Mutating an antibody against a bacterial cupin

Our target is a bacterial Cupin 2 conserved barrel domain-containing protein, with this sequence: MAIIRIYTGPDGKSHFQDVEPKLEPRGDQSESAELIPGSGIVIRRFEPKRTNPWHHAPGRYAVFTLSGAVDIEIGDGTVRRLGSGDILIAEDLTGQGHATREVGPESRVSIFVPLP

Our starting binder is an antibody Fv, a pair of heavy and light variable domains: VH: QITLKESGPTLVKPTQTLTLTCSFSGFSLTDINVGVGWIRQPPGKALEWLALIRGDDVKHHTTSLKTRLTISKDTSKNQVVLTMTNMDPVDTATYYCARASREGPPGPWSFGIWGQGTTVTVSS VL: ELVLTQPPSVSAAPGQKVTISCSGSSSNSGILGVSWYQQLPGTAPKLLIYDDDDRASGIPDRFSGSKSGTSATLGITGLQTGDEADYYCGTQPAGSTVYVFGGGTELTVL

Co-folded model of the target and the binder:
């Protein structure tokens, strides 16, 4: 499981940041991080090989991929692959943004959660 | 018609800096989906990618030679310049420049049109 | 640190089919689309296939490409003596900005 944040840097370009959750023991044989409020869920399915050209995030989202995979490119040419079990925190609200291509052969299914 | 041609010295002494120029025509190096790359080939050996410059001036270099390589462009002259410092006899090779393109990001890049190459010998 | 491994040589008779493999080193990151290049003796490389299976302009359909995972294959049918050349695969690893060529395969047509 990877948690990846994408944000706009001072150069006006998107950057990737690996995020580590601060998991703390609960005393019941489990551990949890702090609550992150979200306004709901949207389930989306993407056709294989679909592309979305350069765009920035329209708002802050957490994106949870359940199946399939997507490739995300940022301005410096770096590409990250996000598959089943990976989480994207999309915060590149301005600037050049990023581009995506669905990896295939399976359709990607993801849950989108708007963040405040 | 798209063409590229490499120019520069054919003989370089060890420790000297090599400067190669790629002069191209038939396209503009201004698009994020277009680049010019440098690839070398030692005699009888495999191709080795060295660097790429994109139309938006983003630059990439092979990891092993990053500290020795500089790539730049002059869009008004349709030229790309590769500089490689501290030359050694193992750097003897044919050096190619090539037009890189892709249909859109994310990748994949391909080198669709190549120059004829220029042979550089590094010897005392 | 992607390494693309190709057989050093392959051979077949005129009119036959040959395949050339390109295997990526084991990695969980994956690779982007694979390209194939032909280098005739004494000449610059020429693009044959890009994005795994798309033929470059002017390349006859007896050249084909495919990919599965991090392994790719170039197929050549109806072999001609003019196909005698070195063949290279090339790609970009996911998570990287570098490009990598395979070690090359010498095709002999006998």
């Amino acid at each position: 499981m990877a948690i990846i944040r994408i944000y706009t840097g001072p150069d006006g370009k998107s950057h990737f940041q690996d995020v580590e959750p601060k998991l703390e023991p609960r005393g019941d044989q489990s551990e949890s991080a702090e609550l992150i409020p979200g306004s709901g869920i949207v389930i989306r399915r993407f056709e294989p090989k679909r592309t979305n050209p350069w765009h920035h995030a329209p708002g802050r989202y957490a994106v949870f991929t359940l199946s399939g995979a997507v490739d995300i490119e940022i301005g410096d040419g770096t590409v990250r692959r996000l598959g089943s079990g990976d989480i994207l925190i999309a915060e590149d609200l301005t600037g050049q943004g990023h581009a995506t291509r669905e990896v295939g052969p399976e359709s990607r299914v993801s849950i989108f959660v708007p963040l405040p | 018609q798209i063409t590229l041609k490499e120019s520069g010295p054919t003989l370089v002494k060890p420790t000297q800096t090599l400067t190669l120029t790629c002069s191209f025509s038939g396209f503009s190096l201004t698009d994020i989906n277009v680049g010019v790359g440098w690839i070398r080939q030692p005699p009888g050996k495999a191709l080795e990618w060295l660097a790429l410059i994109r139309g938006d001036d983003v630059k990439h270099h092979t990891t092993s030679l990053k500290t020795r390589l500089t790539i730049s462009k002059d869009t008004s002259k349709n030229q790309v310049v590769l500089t490689m410092t501290n030359m050694d006899p193992v750097d003897t090779a044919t050096y190619y420049c090539a037009r890189a393109s892709r249909e859109g990001p994310p990748g994949p890049w391909s080198f669709g049109i190549w120059g004829q190459g220029t042979t550089v010998t590094v010897s005392s | 640190e992607l390494v693309l491994t190709q057989p050093p040589s392959v051979s077949a008779a005129p009119g036959q089919k040959v395949t050339i493999s390109c295997s990526g080193s084991s990695s969980n990151s994956g690779i982007l689309g694979v390209s194939w290049y032909q280098q005739l003796p004494g000449t610059a490389p020429k693009l044959l296939i890009y994005d795994d299976d798309d033929r470059a302009s002017g390349i006859p359909d007896r050249f084909s490409g495919s990919k599965s995972g991090t392994s790719a294959t170039l197929g050549i049918t109806g072999l001609q003596t003019g196909d005698e050349a070195d063949y290279y695969c090339g790609t970009q690893p996911a998570g990287s900005t570098v490009y990598v060529f395979g070690g090359g395969t010498e095709l002999t047509v006998l």

Every structure and every effect here is a prediction, and none comes from a measurement. Antibody residues carry H: or L: for their chain and are numbered sequentially along it, without an antibody numbering scheme. Residues with no prefix belong to the target.

The site is a patch of strands bordered by loops. It offers acidic side chains at Asp71, Glu73 and Asp76, basic ones at Arg81 and Arg101, and nonpolar surface at Trp54, Val79 and Ala99. At the start, H:Arg54 and H:Arg102 both form salt bridges with Glu73, while two CDR-H3 prolines, H:Pro105 and H:Pro106, lie against the target. From the light chain, L:Asp51 pairs with Arg101, and L:Leu32 and L:Gly95 meet Val79. We compare each mutant with the reference, meaning the best design so far.

We begin in CDR-L3. In the L:Ala94Ser mutant, predicted binding is about as strong as in the reference. The alanine only grazes Val79, whereas the serine hydrogen-bonds to the backbone of Val79 and Arg81. Meanwhile H:His60 loses its hydrogen bond to the Asp76 backbone, so gain and loss may cancel. We keep the starting design.

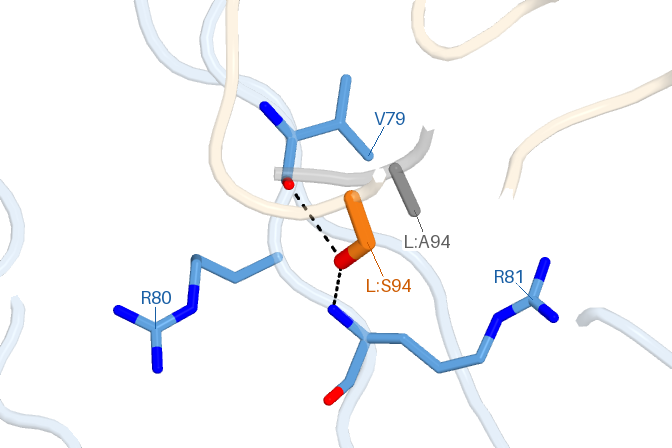
L:Ala94Ser, with the old side chain in gray, the new one in orange, and target Val79, Arg80 and Arg81 in blue. Throughout, dashed lines are the polar contacts of just the one model drawn; the description keeps to bonds found in a majority of the models.

Consider H:Pro106Leu, in CDR-H3. Relative to the reference, the computed affinity is lowered. The proline touches Asp71, Glu73, Val79, Ala99, Thr100 and Arg101, so it is closely surrounded. The leucine mutant cannot be placed reliably on the target, and we can only infer that a longer, branched side chain fits poorly here. We set it aside.

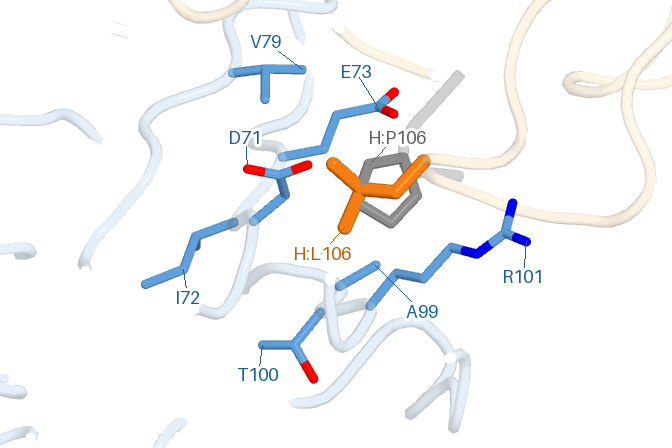
H:Pro106Leu among target residues including Asp71, Glu73, Val79 and Arg101.

H:Ile32Lys, in CDR-H1, is predicted to be detrimental to binding. The isoleucine rests against Trp54, a natural pairing of hydrocarbon and aromatic ring. The mutant gives no dependable structure to inspect, but a charged side chain plausibly makes a poorer partner for that ring. The isoleucine stays.

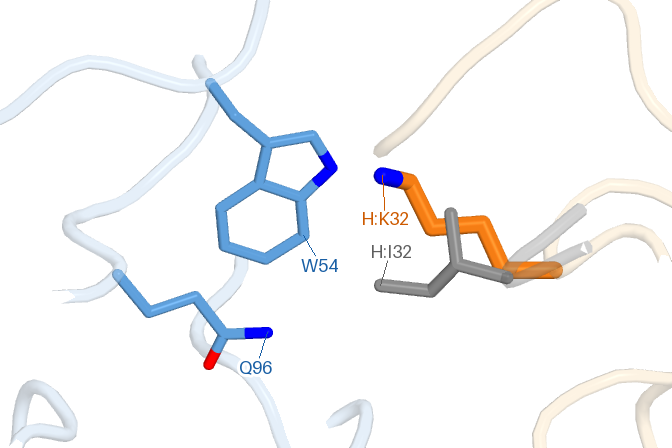
H:Ile32Lys with target Trp54 and Gln96.

Where H:Pro106Ala is made, the predicted affinity climbs. Alanine gives up much of the proline's packing but still touches Asp71, and its backbone now hydrogen-bonds to Glu73. Proline has no amide hydrogen to donate, so freeing that group without adding bulk is a likely reason for the gain. It comes even though H:Arg54 and H:His60 lose their hydrogen bonds to the backbone of Gly75 and Asp76, respectively. This mutant becomes the reference.

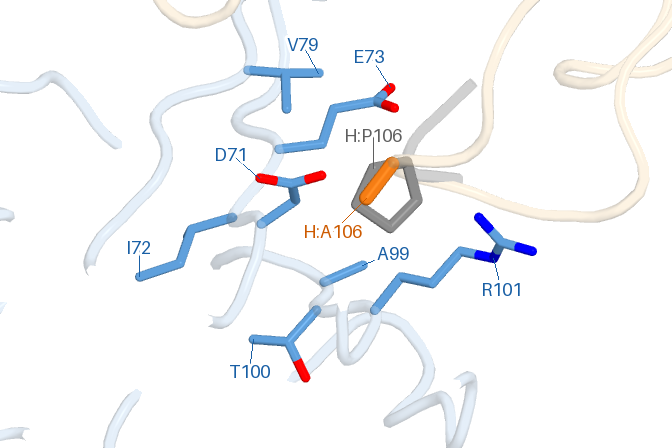
H:Pro106Ala with target residues including Asp71, Glu73, Ala99 and Thr100.

In the H:Ala106Asp mutant, the modelled bond with the target is far weaker than in the reference. The alanine sits against Asp71 and Glu73, so aspartate would bring another carboxylate into an acidic spot. Repulsion is the natural inference, although no trustworthy complex emerges to show it. We keep the alanine.

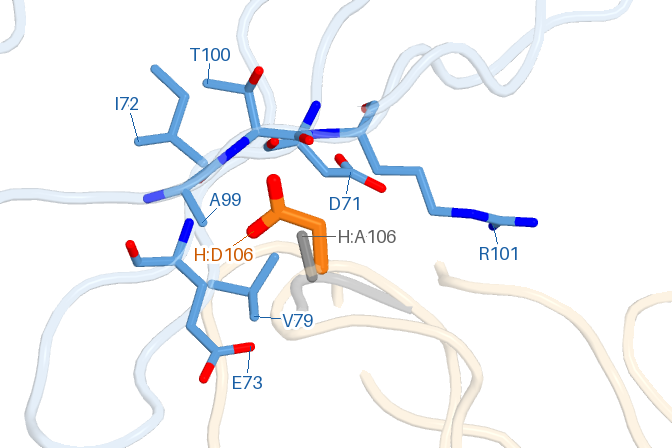
H:Ala106Asp laid onto the earlier design's pose, with target residues including Asp71, Glu73 and Arg101.

Now take H:Arg102Ala, also in CDR-H3. The expected affinity is greatly lowered. The arginine forms a salt bridge with Glu73, and alanine has neither the charge nor the reach to replace it. How the mutant would sit is uncertain, but the result suggests that this bridge is an anchor. The reference stands.

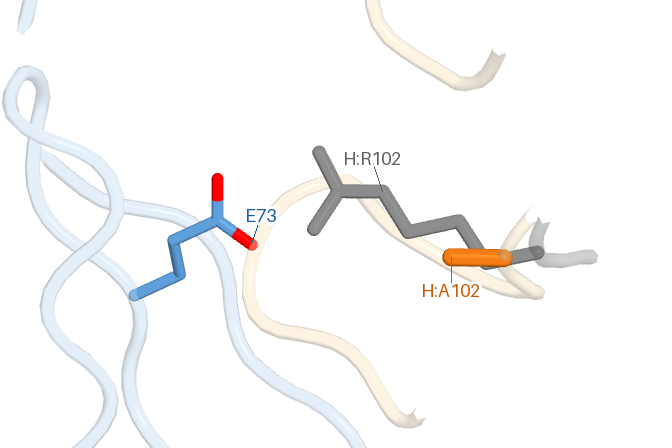
H:Arg102Ala with target Glu73.

H:Pro105Thr is computed to be harmful to binding. Threonine lies against Trp54 and Ala99 just as the proline does, and H:Ala106 even adds a contact with Thr100, so the contacts do not explain the loss. Perhaps the proline ring holds CDR-H3 in a useful shape, or suits these nonpolar neighbours better than a hydroxyl does. The proline is retained.

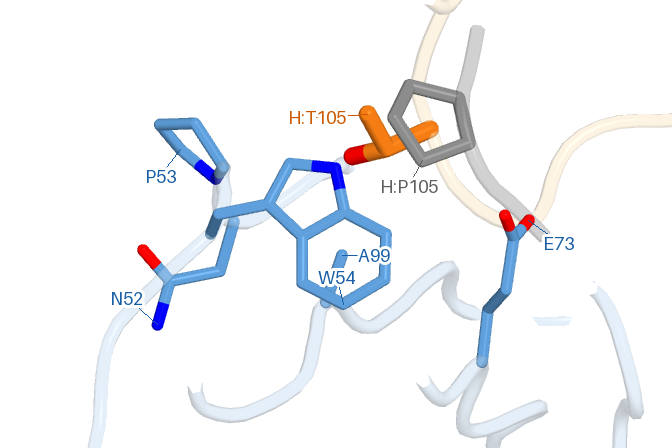
H:Pro105Thr with target residues including Trp54, Glu73 and Ala99.

With H:Gly107Tyr, the modelled affinity rises. Glycine, having no side chain, scarcely reaches Arg101 from CDR-H3, while tyrosine settles against both Arg101 and Thr51. An aromatic ring offers a broad surface to an arginine, and this added packing may account for the gain. Elsewhere H:Arg54 recovers its hydrogen bond to Gly75, and H:Ala106 loses contact with Asp71. The reference now carries H:Ala106 and H:Tyr107.

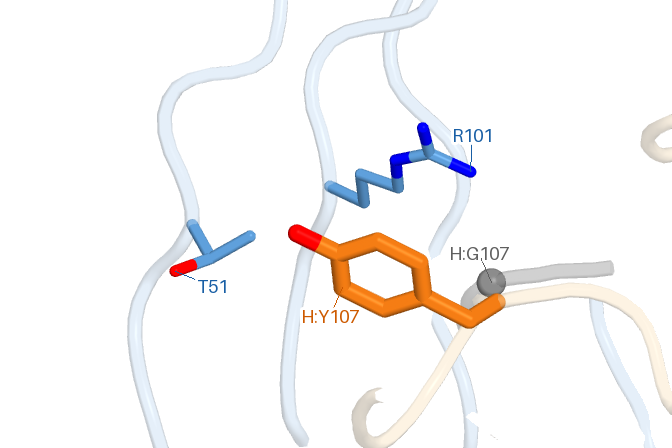
H:Gly107Tyr with target Thr51 and Arg101.

In the H:Arg102Tyr mutant, binding is predicted to be much weaker than in the reference. Tyrosine is large and can form hydrogen bonds, but it cannot reproduce the salt bridge to Glu73, and no reliable binding geometry is found. Since small and large neutral replacements both fare badly, the positive charge is probably what matters. We keep the arginine.

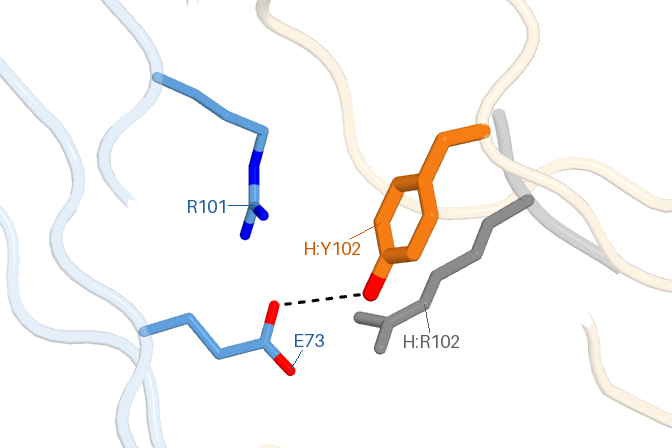
H:Arg102Tyr with target Glu73 and Arg101.

Consider H:Tyr107Asp. Relative to the reference, the predicted affinity is sharply lowered. The ring's packing against Thr51 and Arg101 is exchanged for a salt bridge with Arg101, and L:Asp53 gains another with Lys49. Charged groups must shed water to pair, and these bridges may repay too little to make up for the lost ring. The tyrosine stays.

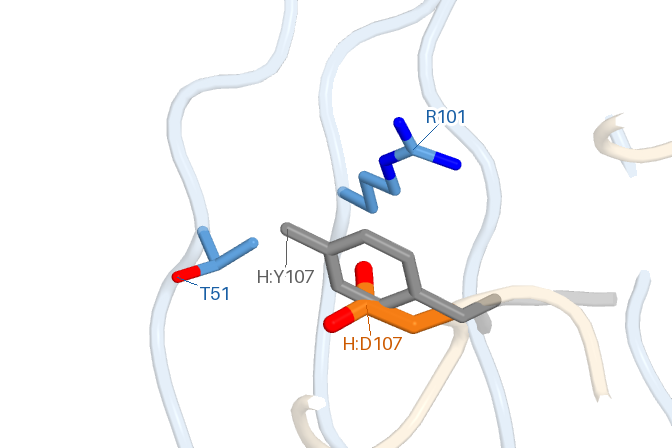
H:Tyr107Asp with target Thr51 and Arg101.

H:Ala106Trp is expected to be severely detrimental to binding. In the reference, the alanine touches Arg101 while its backbone bonds to Glu73. The mutant has no well-defined placement, but, as with leucine, the likely trouble is a side chain too large for so close an approach. It is not carried forward.

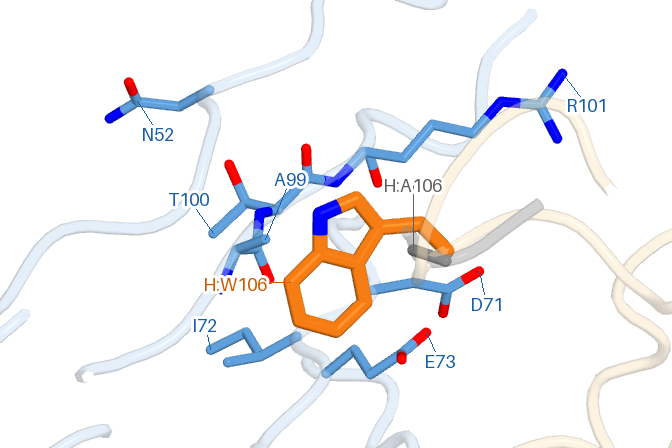
H:Ala106Trp laid onto the earlier design's pose, with target residues including Asp71, Glu73 and Arg101.

Where L:Ala94Ser is made on the present reference, the predicted affinity climbs steeply. The alanine only brushes Val79 and Arg81, whereas the serine hydrogen-bonds to the Arg81 backbone. The rest of the interface shifts too. H:Ala106 gains contacts with Asp71 and Thr100, and the framework residue L:Lys67 comes near the like-charged Arg81. H:Ile32 leaves Trp54, H:Val58 leaves Asp76, and H:Arg54 loses its bond to Gly75.

Recall that this same mutation was about neutral in the starting design. The two backgrounds differ only at H:106 and H:107, so its value appears to depend on the altered CDR-H3, though the contacts do not tell us how. This mutant becomes the reference.

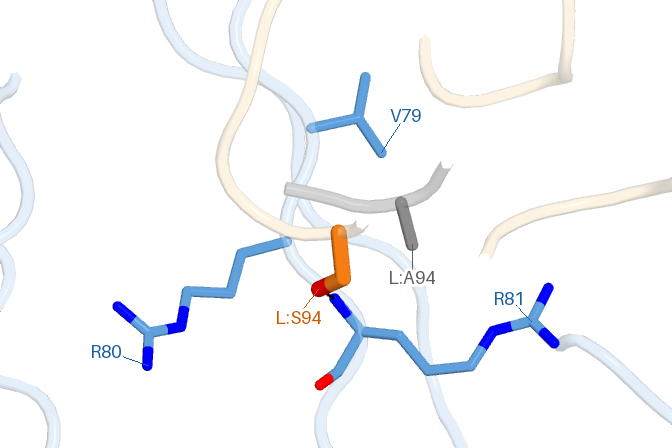
L:Ala94Ser with target Val79, Arg80 and Arg81.

In the L:Gly95Arg mutant, computed binding is weaker than in the reference. The backbone-to-backbone hydrogen bond from this CDR-L3 position to Val79 survives. The arginine adds a salt bridge with Asp18, but also lies against Arg80, bringing positive charges together. Elsewhere, the contact shifts that accompanied the serine are reversed, including the packing of H:Ala106 against Asp71 and Thr100. Either repulsion or that rearrangement could outweigh the new bridge. We keep the glycine.

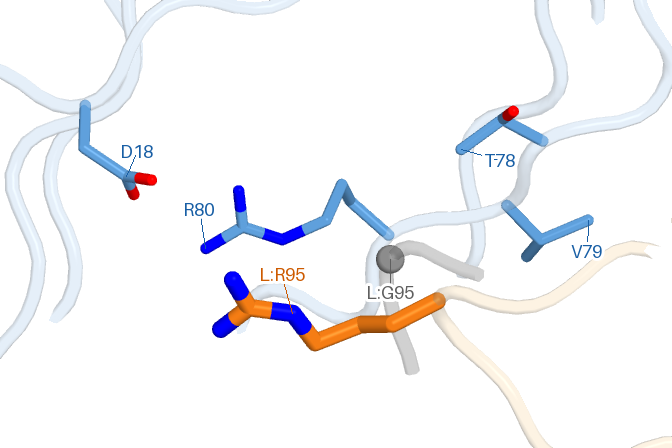
L:Gly95Arg with target Asp18, Thr78, Val79 and Arg80.

Turn to H:Pro108Asp, in CDR-H3. The modelled affinity is greatly lowered. The proline makes only glancing contact with Arg101, while aspartate forms a salt bridge with Arg81 and sits close to the like-charged Asp71. L:Leu32 gains contact with Arg81, but H:Pro105 parts from Trp54, H:Tyr107 parts from Thr51, and L:Asp51 loses its bridge to Arg101. Such scattered losses suggest that the proline shapes the loop for its neighbours. It stays.

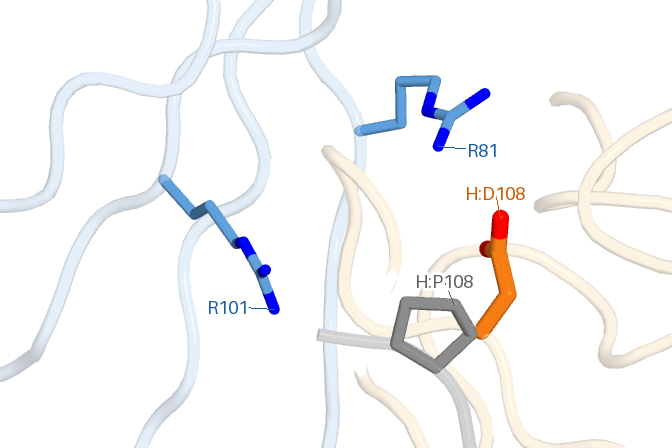
H:Pro108Asp with target Arg81 and Arg101.

L:Ser94Glu is predicted to be unfavorable for binding. Glutamate keeps a hydrogen bond to the Arg81 backbone, lies along Arg80 and Arg81, and forms a salt bridge with Arg80. H:Ile32 also returns to Trp54, while H:Tyr107 and L:Gln92 bond to the backbone of Lys49 and Gly77, respectively. These gains leave the outcome unexplained, though partly burying a carboxylate could be costly. We retain the serine.

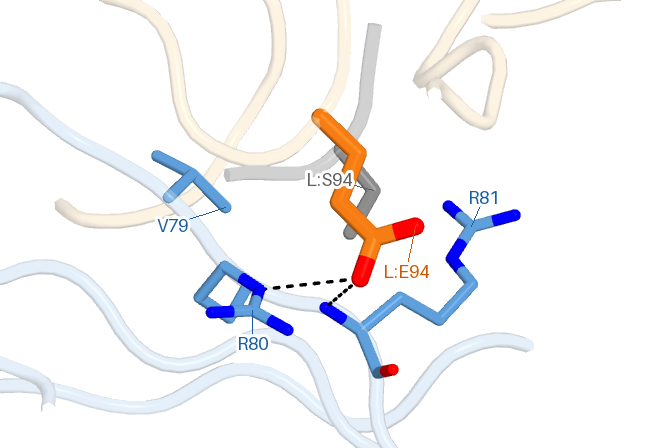
L:Ser94Glu with target Val79, Arg80 and Arg81.

With H:Ala106Arg, the expected affinity falls steeply. The alanine fits against Asp71, Thr100 and Arg101, with its backbone bonded to Glu73. Arginine could in principle pair with the acids, but it is bulky and would also approach Arg101. Without a credible structure, crowding remains an inference, one that fits leucine and tryptophan as well. The reference is unchanged.

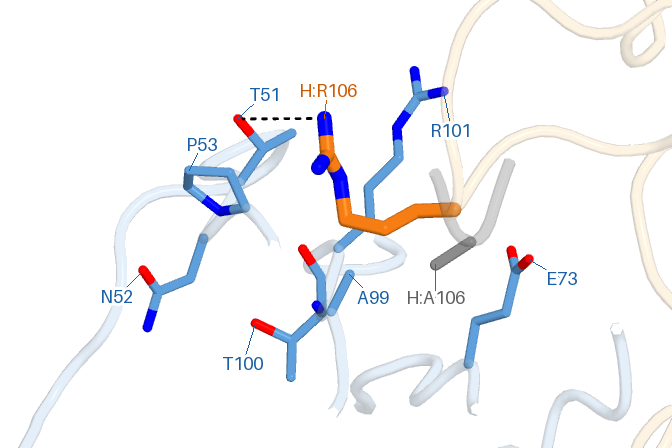
H:Ala106Arg laid onto the earlier design's pose, with target residues including Glu73, Thr100 and Arg101.

In the L:Thr97Tyr mutant, in CDR-L3, predicted binding is about as strong as in the reference. Threonine rests on Thr78, whereas tyrosine only skims Asp76, Gly77 and Thr78. H:His60 regains its hydrogen bond to the Asp76 backbone, and L:Ser96 makes a backbone-to-backbone bond with Val79, which may offset the looser packing. We keep the threonine.

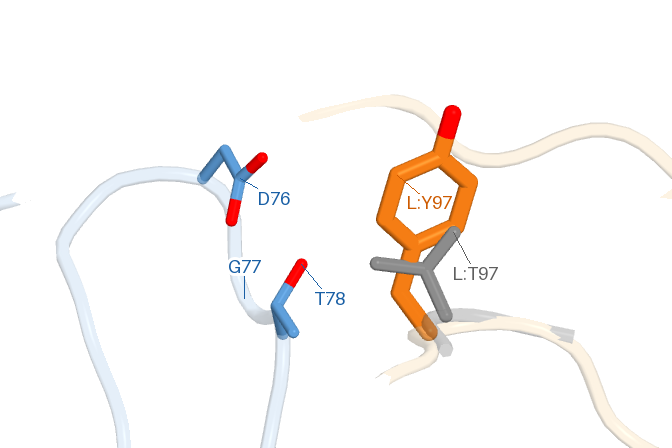
L:Thr97Tyr with target Asp76, Gly77 and Thr78.

The best design overall therefore carries H:Pro106Ala, H:Gly107Tyr and L:Ala94Ser. It is predicted to bind far better than the starting antibody, and its interface is modelled with confidence.

Here is its sequence: VH: QITLKESGPTLVKPTQTLTLTCSFSGFSLTDINVGVGWIRQPPGKALEWLALIRGDDVKHHTTSLKTRLTISKDTSKNQVVLTMTNMDPVDTATYYCARASREGPAYPWSFGIWGQGTTVTVSS VL: ELVLTQPPSVSAAPGQKVTISCSGSSSNSGILGVSWYQQLPGTAPKLLIYDDDDRASGIPDRFSGSKSGTSATLGITGLQTGDEADYYCGTQPSGSTVYVFGGGTELTVL

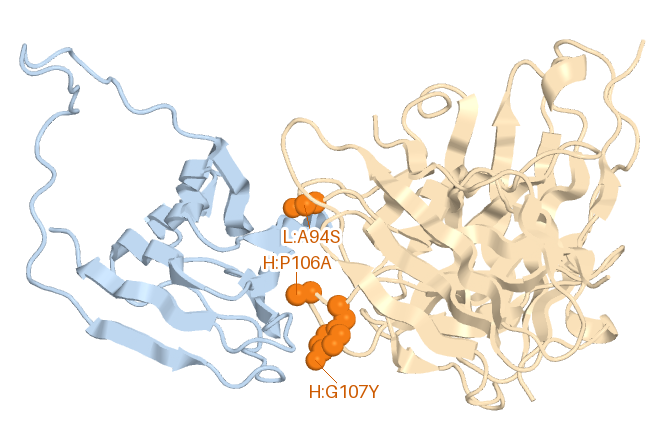
The whole final complex, with the target in pale blue, the binder in pale orange, and the side chains that differ from the start as orange spheres.

So what does this target want from a binder? The predictions favor positive charge facing Glu73, supplied by H:Arg102 alongside H:Arg54, although only the former was varied. In CDR-H3 they favor proline at H:105 against Trp54 and Ala99, a small neutral residue with a free backbone amide at H:106, an aromatic ring at H:107 against Thr51 and Arg101, and proline at H:108, probably for loop shape. Nonpolar isoleucine is preferred to lysine at H:32, though its contact with Trp54 is absent from the final model.

In the light chain, with that CDR-H3 in place, they favor a small hydroxyl side chain at L:94 for the Arg81 backbone, and glycine at L:95 bonded to the backbone of Val79. L:Leu32 on Val79 and L:Asp51 opposite Arg101 support the interface, while L:97 tolerates either threonine or tyrosine.

The predictions disfavor bulk or charge at H:106 and loss of the arginine at H:102. They also disfavor aspartate at H:107 or H:108, glutamate at L:94 and arginine at L:95, each of which gains a salt bridge and still lowers the computed affinity.